# Design review: a nanobody against a Ruegeria conchae DUF6455 protein

The starting design was a 121-residue nanobody (VHH) modelled against a largely helical site on a DUF6455 domain-containing protein from Ruegeria conchae. All structures and binding outcomes here came from a structure prediction model, and none were measured.

Target sequence: MPQLGRIMPHFHLVQRMARAIGADVVAAHRNGRLEQQDWAQMIHACRGCEWAHACTDWLHKNENVEKAPVACPNRAMFAAIKVGSNG

Starting nanobody: QVQLQESGGGLVQAGGSLRLSCAASGRISDIDNMGWYRQAPGKERELVATIANGVFTLYADSVRGRFTIARDNAKNTVYLQMNSLNPEDTAVYYCNAYRDDRRGNEELYYWGQGTQVTVSS

Modelled complex:
């Protein structure tokens, strides 16, 4: 019975990861590529991440990196957000 | 360096509506989230609603469909429209702002003084 993490810490982890890797979530939303339900799903995925507490340390050490860490459950979604932001 | 001022609380009958306002001042350009929490006597403060980057919202399950959060950028103000109120919504409502940790700085949370909402049956 996996226990989901608290929602607001993970909401903020998703925001911080997007900034760290240059995934422009506002632009993706504006262009219809990331809707409210997609955002909610990303938060839910983050809440189930067993790497989450190490994620905080990673975020302290990493800025302006190209890709989310392999352990991040939203790695594929972040990659999709970045590819679609070429405008 | 961010000041938050709530208004709009008060007494209302069950089934009624209220609109809370929170005006932000100071160094507001770096705020990532604004939102509302509430605390009833003897209970822990709980999330009601938040809006991130001006676009992404999240609501507590207990208020989804009844409450709406919105931001007016021209006034630097966030609103909470509360409809279909019931006595279980009675609490002090606190405006909150969050700023992400940048360049190793600590995450920063700012809180208003709170505004009382009382729903009578």
């Amino acid at each position: 019975m996996p226990q989901l993490g608290r929602i607001m810490p993970h909401f903020h982890l998703v925001q911080r990861m997007a900034r760290a890797i240059g995934a422009d979530v506002v632009a993706a939303h504006r262009n219809g590529r990331l809707e409210q339900q997609d955002w909610a799903q990303m938060i839910h995925a983050c809440r189930g991440c067993e790497w989450a507490h190490a994620c905080t340390d990673w975020l302290h050490k990493n800025e302006n990196v190209e890709k989310a860490p392999v352990a991040c459950p939203n790695r594929a979604m972040f990659a999709a957000i970045k590819v679609g932001s070429n405008g | 360096q961010v000041q938050l001022q709530e208004s709009g609380g008060g007494l209302v009958q069950a089934g009624g509506s209220l609109r809370l306002s929170c005006a932000a001042s100071g160094r507001i350009s770096d705020i990532d989230n604004m939102g509302w929490y509430r605390q009833a006597p003897g209970k822990e403060r709980e999330l009601v609603a938040t809006i991130a980057n001006g676009v992404f919202t999240l609501y507590a399950d207990s208020v989804r469909g009844r409450f709406t959060i919105a931001r007016d950028n021209a006034k630097n103000t966030v609103y909470l429209q509360m409809n279909s109120l019931n006595p279980e919504d009675t609490a002090v409502y606190y405006c909150n702002a969050y700023r992400d940790d940048r360049r190793g700085n600590e995450e920063l949370y700012y809180w208003g003084q709170g505004t009382q909402v009382t729903v009578s049956s």

Numbering runs sequentially along each chain, without an antibody scheme. The nanobody's CDR2 lay across target F11, V25, V26, H29, L34 and W39, and its backbone hydrogen-bonded to target Q36. Framework L47 rested against target M8, while CDR1 and CDR3 met target H12, Q15, R16 and R19.

Each candidate added nanobody mutations to the baseline, the best design up to that point, and was compared with it.

## 1. N33->R and F56->Y

N33 in CDR1 touched target H12 and hydrogen-bonded to Q15. F56 in CDR2 nestled among target V25, H29, L34 and W39. According to the structural model, the pair greatly decreased binding, and the baseline stood.

No reliable pose emerged. Arginine may have crowded the target helix, or the tyrosine hydroxyl may have suited a largely nonpolar pocket poorly, but the two effects could not be separated.

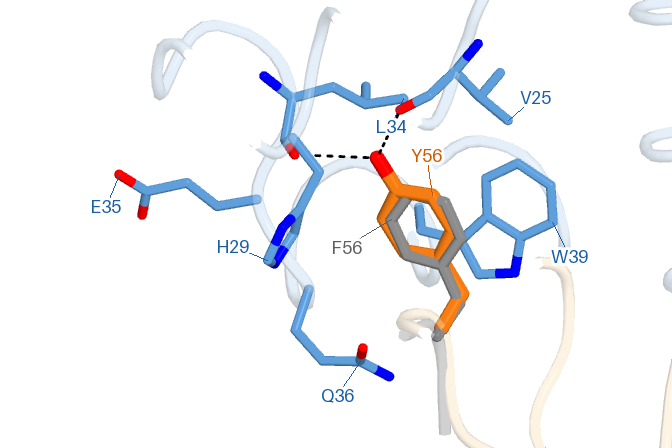
F56->Y beside target V25, H29, L34 and W39, with the old side chain in gray, the new one in orange and target residues in blue. In every panel, a dashed line is a polar contact in that particular model; a bond that most other predictions lack is treated as absent in the text.

## 2. A52->M and L58->Y

Both CDR2 residues touched target F11, and L58 also reached I7. For this binder, the mutations were predicted to help binding, and both entered the baseline.

The pose shifted. M52 reached target F11, Q15 and W39, while Y58 met F11 and I43. Nanobody N53 left target V26 to hydrogen-bond with Q15, and L47 and T50 lost target M8. The larger side chains probably covered more hydrophobic surface, though neither could be credited alone.

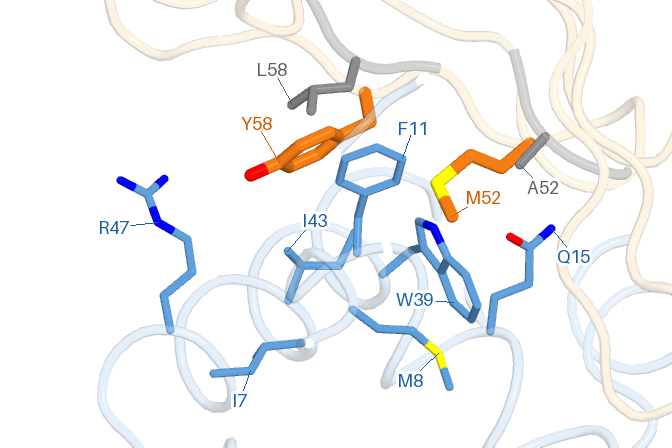
A52->M and L58->Y with target I7, F11, Q15, W39 and I43.

## 3. Y98->L

Y98 in CDR3 lay against target H12. What this mutation did, basically, was sharply reduce predicted binding, so tyrosine stayed.

L98 still touched target H12, but contacts elsewhere rearranged, with nanobody L47 losing target F11 and Y58 losing I43. A flat aromatic ring may have supported the histidine in a way that branched leucine could not.

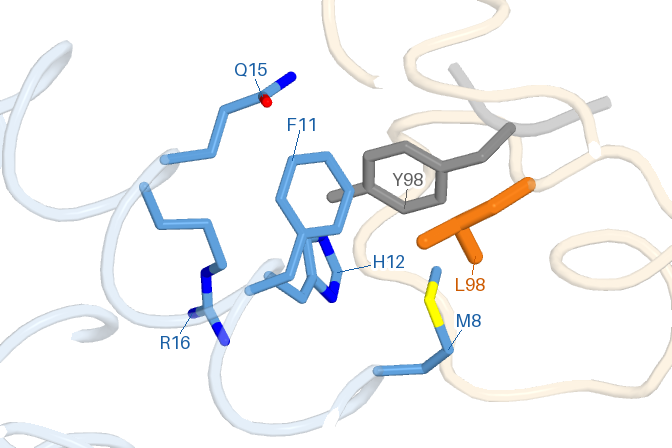
Y98->L with target F11, H12, Q15 and R16.

## 4. N33->K

In the baseline, N33 hydrogen-bonded to target Q15. The model predicted a large decrease in binding with lysine there, and the mutation was dropped.

As with arginine in candidate 1, the complex could not be placed with confidence, and this time position 33 alone was responsible. A long, positive side chain probably fitted poorly against a helix that already carried target R16 and R19.

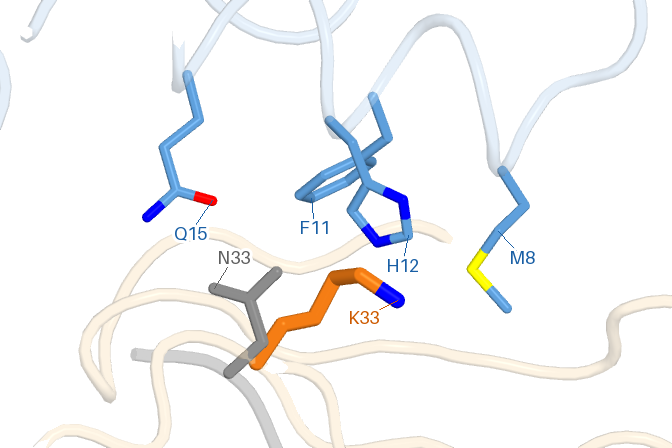
N33->K with target M8, F11, H12 and Q15.

## 5. D32->Y

D32 in CDR1 had originally formed a salt bridge with target R19, but now only grazed Q15. For this binder, tyrosine strongly hindered predicted binding, and D32 remained.

Y32 lay against target R19 and hydrogen-bonded to it. However, the pose moved, costing nanobody M52 its contact with target Q15 and N53 its hydrogen bond there. Accommodating the ring and losing a negative charge may have outweighed the local gain.

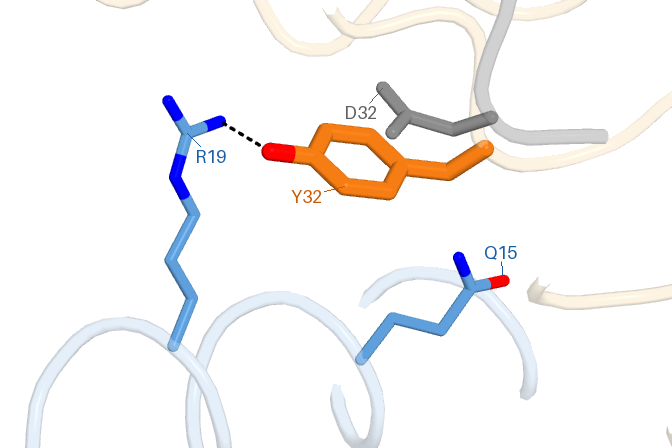
D32->Y with target Q15 and R19.

## 6. T50->Y and N53->L

In CDR2, T50 touched target F11 and N53 hydrogen-bonded to target Q15. What the pair did was boost predicted binding, and both mutations were carried forward.

Y50 spanned target M8 and F11, and L53 touched Q15 and V26. Nanobody L47 regained target M8 and Y58 picked up I7, while a salt bridge from nanobody D61 to target R47 disappeared. Broader nonpolar contact plausibly more than repaid the lost polar bonds, though each mutation's share was unknown.

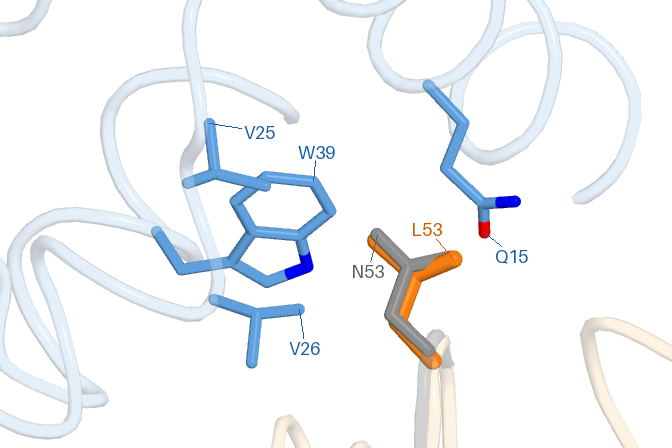
N53->L with target Q15, V25, V26 and W39.

## 7. M52->Y

M52 sat against target F11 and W39. According to the structural model, tyrosine decreased binding substantially, so methionine was kept.

Y52 retained those partners and added target Q15, but nanobody L53 lost Q15 and V55 lost target V26. The rigid ring may have displaced its neighbours where flexible methionine had fitted between them.

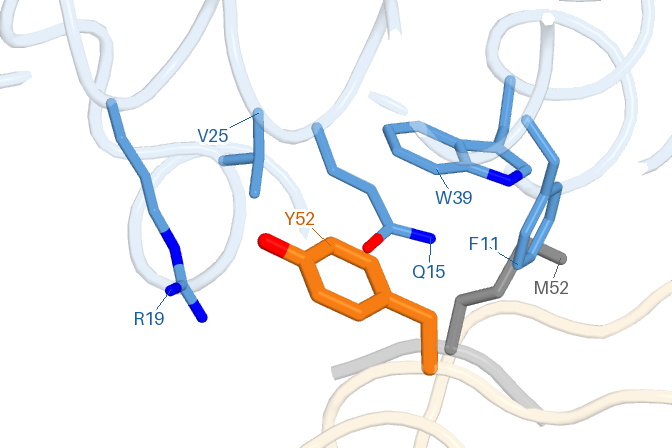
M52->Y with target F11, Q15 and W39.

## 8. R103->K

R103 in CDR3 had no lasting contact with the target. For this binder, lysine was predicted to be roughly binding-neutral, and the baseline was unchanged.

K103 found no steady partner either, as might be expected when one positive side chain replaces another outside the interface.

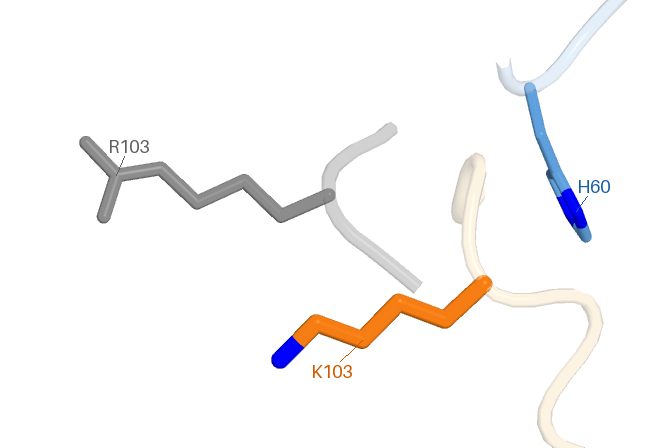
R103->K with target H60, showing the old binder laid onto the new pose.

## 9. Y50->R and Y98->F

Y50 covered target M8 and F11, and Y98 touched target H12. What these mutations did together was reduce predicted binding, and neither was adopted.

R50 held target M8 but lost F11, while F98 stayed against H12. Placing a charge on a hydrophobic patch was a plausible cause, although a cost from removing the hydroxyl at position 98 could not be excluded.

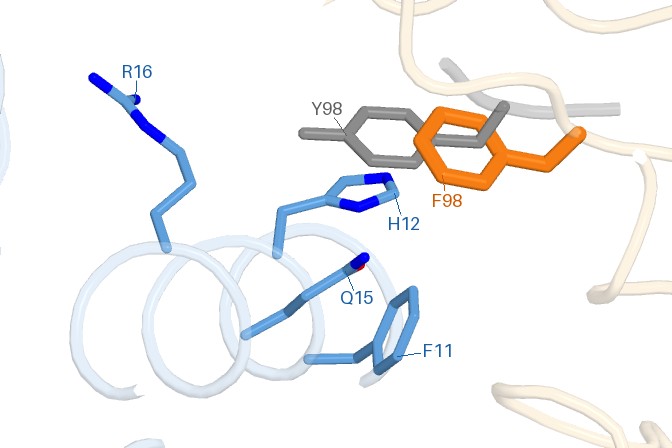
Y98->F with target F11, H12, Q15 and R16.

## 10. Y50->T and R103->D

This candidate restored threonine where Y50 touched target M8 and F11, and reversed the charge of R103, which had no steady partner. The model indicated decreased binding, so the baseline held.

T50 reached only target F11, and D103 remained free of persistent contacts. Uncovering M8 may have mattered, but so may the charge reversal acting at a distance.

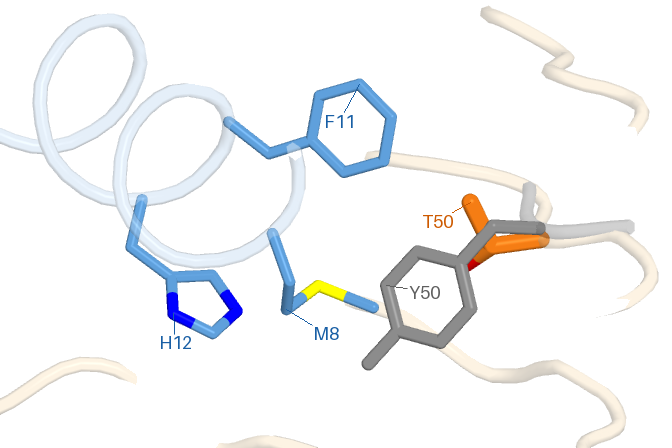
Y50->T with target M8, F11 and H12.

## 11. D32->L and F56->R

D32 brushed target Q15, while F56 occupied the pocket of target V25, H29, L34 and W39. For this binder, the pair was predicted to hinder binding severely, and it was set aside.

The model settled on no dependable arrangement. Burying arginine in that pocket would probably be costly, though the loss of the acidic D32 could also have contributed.

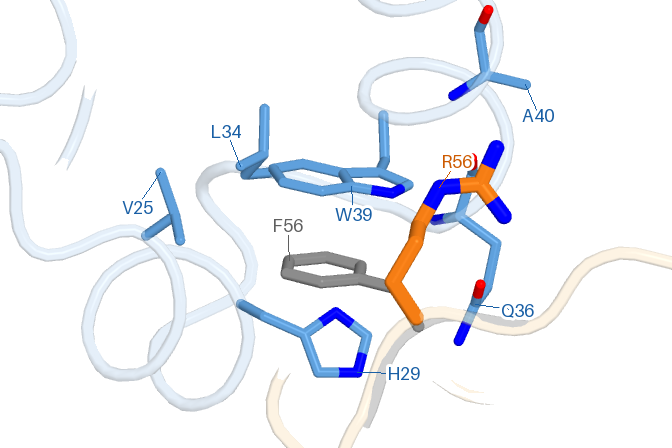
F56->R with target V25, H29, L34 and W39, showing the variant laid onto the earlier design's pose.

## 12. Y58->W

Y58 lay against target I7 and F11. What tryptophan did, basically, was leave predicted binding about as it was, and Y58 stayed in the baseline.

W58 touched the same residues. The position apparently had room for a larger ring but offered it nothing further to cover.

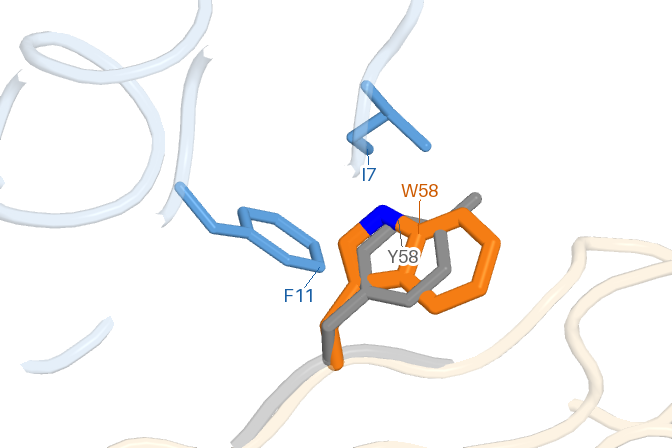
Y58->W with target I7 and F11.

## 13. F56->V and R102->H

F56 contacted target V25, H29, L34 and W39. R102 in CDR3 lay against target R19, putting like charges close together. According to the structural model, the two mutations greatly decreased binding, and both were discarded.

V56 kept only target W39. H102 and nanobody G104 formed backbone hydrogen bonds with target H60. An underfilled pocket seemed the likelier problem, although the histidine was never tested alone.

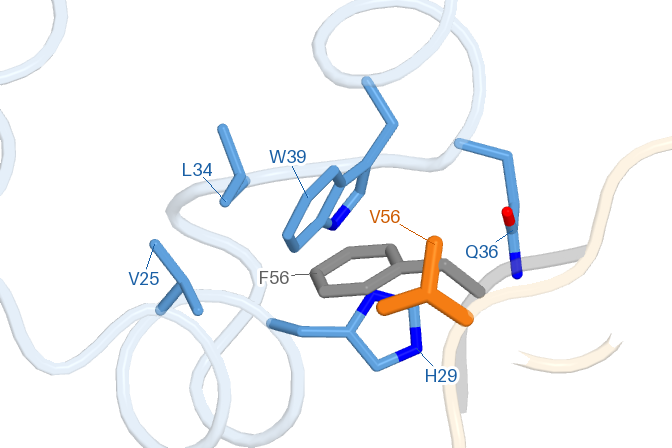
F56->V with target V25, H29, L34 and W39.

## 14. Y50->N and L53->T

Y50 touched target M8 and F11, and L53 touched target Q15 and V26. For this binder, the pair markedly hindered predicted binding, leaving the baseline in place.

N50 kept only target F11, and T53 only V26. The pose shifted, with nanobody L47 losing target M8 and M52 losing F11. Making both positions smaller and more polar at once probably loosened the hydrophobic contact.

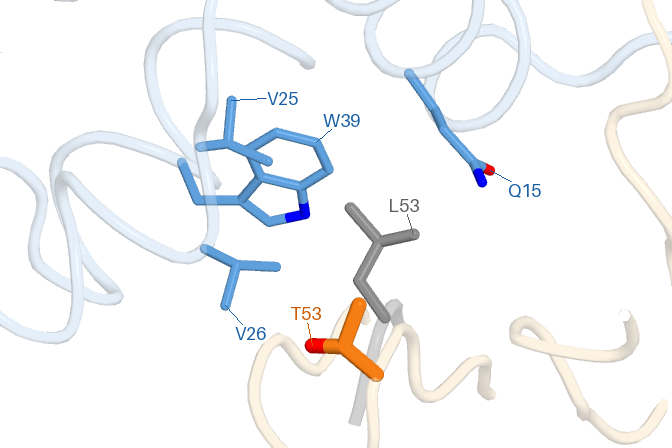
L53->T with target Q15, V25, V26 and W39.

## 15. T57->L

T57 in CDR2 hydrogen-bonded to target Q36 through the backbone. What leucine did was boost predicted binding, and this candidate became the baseline.

L57 kept that bond and gained no partner of its own, so its contacts did not explain the improvement. A subtle change in the loop's shape was one possibility.

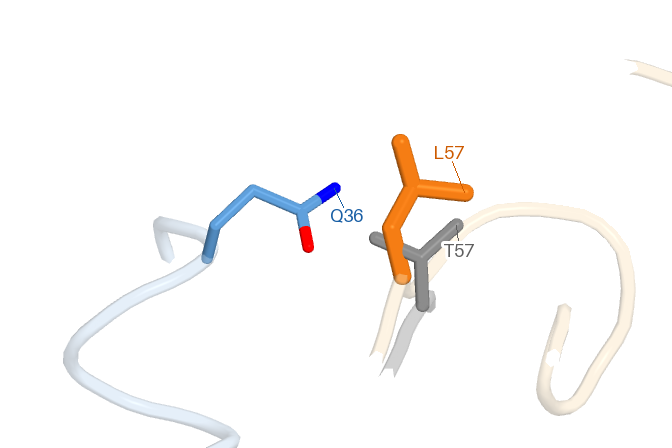
T57->L with target Q36.

## 16. N33->Y and V55->F

N33 now touched target F11. V55 in CDR2 rested against target V26 and H29 and made a backbone hydrogen bond to Q36. The model predicted that these mutations greatly decreased binding, and neither was kept.

Y33 touched target F11 and H12, and F55 retained V26 and H29 but lost the Q36 bond. The pose moved, and nanobody L47 came away from target I7 and M8. Either ring may have been too bulky for its place.

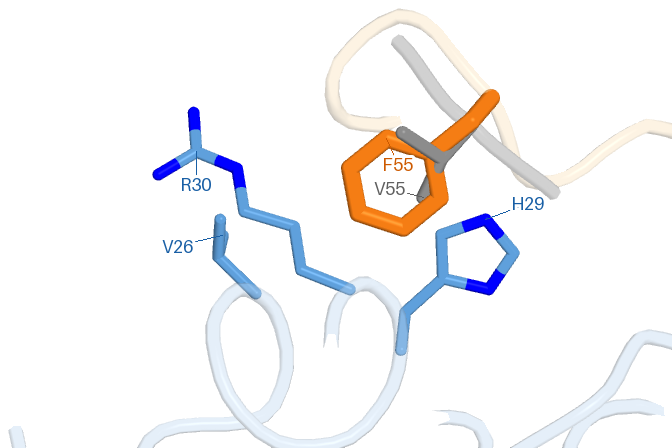
V55->F with target V26, H29 and R30.

## 17. Y50->K and L57->P

In this baseline, Y50 touched target M8 and L57 made its backbone hydrogen bond to Q36. For this binder, the pair was predicted to hinder binding heavily, and the baseline remained.

In a shifted pose, K50 met target F11 instead of M8, and P57 touched Q36 without the hydrogen bond. Proline has no backbone NH and restricts the chain, which could explain the missing bond. Lysine's charge beside a nonpolar patch may also have hurt.

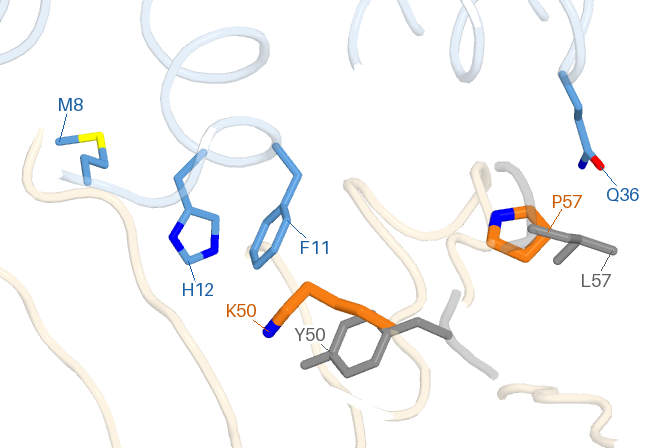
Y50->K and L57->P with target M8, F11, H12 and Q36.

## 18. Y50->T and M52->A

Both positions returned to their starting residues. Y50 had touched target M8, and M52 had reached target F11, W39 and I43. What the reversions did, basically, was leave predicted binding about the same, so the baseline was retained.

T50 touched target M8 and F11, while A52 kept only F11. Nanobody L53 lost target F11 and W39, but D32 regained its salt bridge with target R19 and N33 its hydrogen bond to Q15. These polar gains may have offset the lost packing. Y50 and M52 were apparently dispensable as a pair in this background.

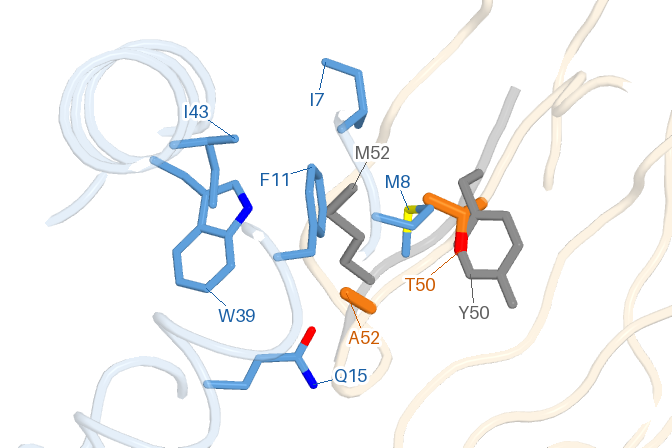
Y50->T and M52->A with target M8, F11, W39 and I43.

## The final design

The best design overall was candidate 15, carrying T50->Y, A52->M, N53->L, T57->L and L58->Y, all in CDR2. It was predicted to bind far better than the start, with a confidently modelled interface.

Final nanobody: QVQLQESGGGLVQAGGSLRLSCAASGRISDIDNMGWYRQAPGKERELVAYIMLGVFLYYADSVRGRFTIARDNAKNTVYLQMNSLNPEDTAVYYCNAYRDDRRGNEELYYWGQGTQVTVSS

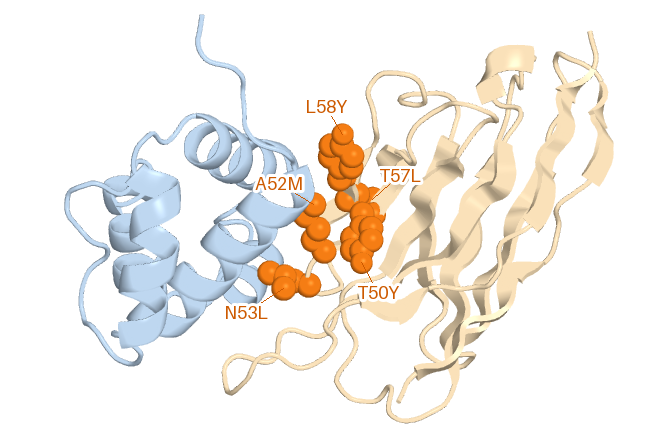
The whole final complex, with the target in pale blue, the binder in pale orange and side chains that differ from the start as orange spheres.

## What this target wants from a binder

The predictions favored a hydrophobic CDR2 at the centre of the interface. Nanobody F56 filled the pocket of target V25, H29, L34 and W39, and L53 covered target F11, Q15, V26 and W39. Every candidate that replaced F56 fared far worse, though each carried a second mutation. The backbone at V55 and L57 bonded to target Q36, and leucine outperformed threonine at 57.

Nanobody L47, Y50 and Y58 covered the target I7 and M8 patch, with tryptophan an equal alternative at 58. Positions 50 and 52 fared similarly as tyrosine with methionine or threonine with alanine. Along the target helix bearing H12 and R19, the model preferred a compact N33, an acidic D32 and an aromatic Y98. Nanobody Y109 also met target H12 and D100 paired with R19, but neither was varied.

The clearest mutations to avoid, each predicted to be very costly alone, were D32->Y, N33->K, M52->Y and Y98->L. Paired mutations also argued, less directly, against a positive charge at 50 or 56, a bulky ring at 33 or 55, and proline at 57. A new contact tended not to pay in these predictions when neighbouring residues lost theirs.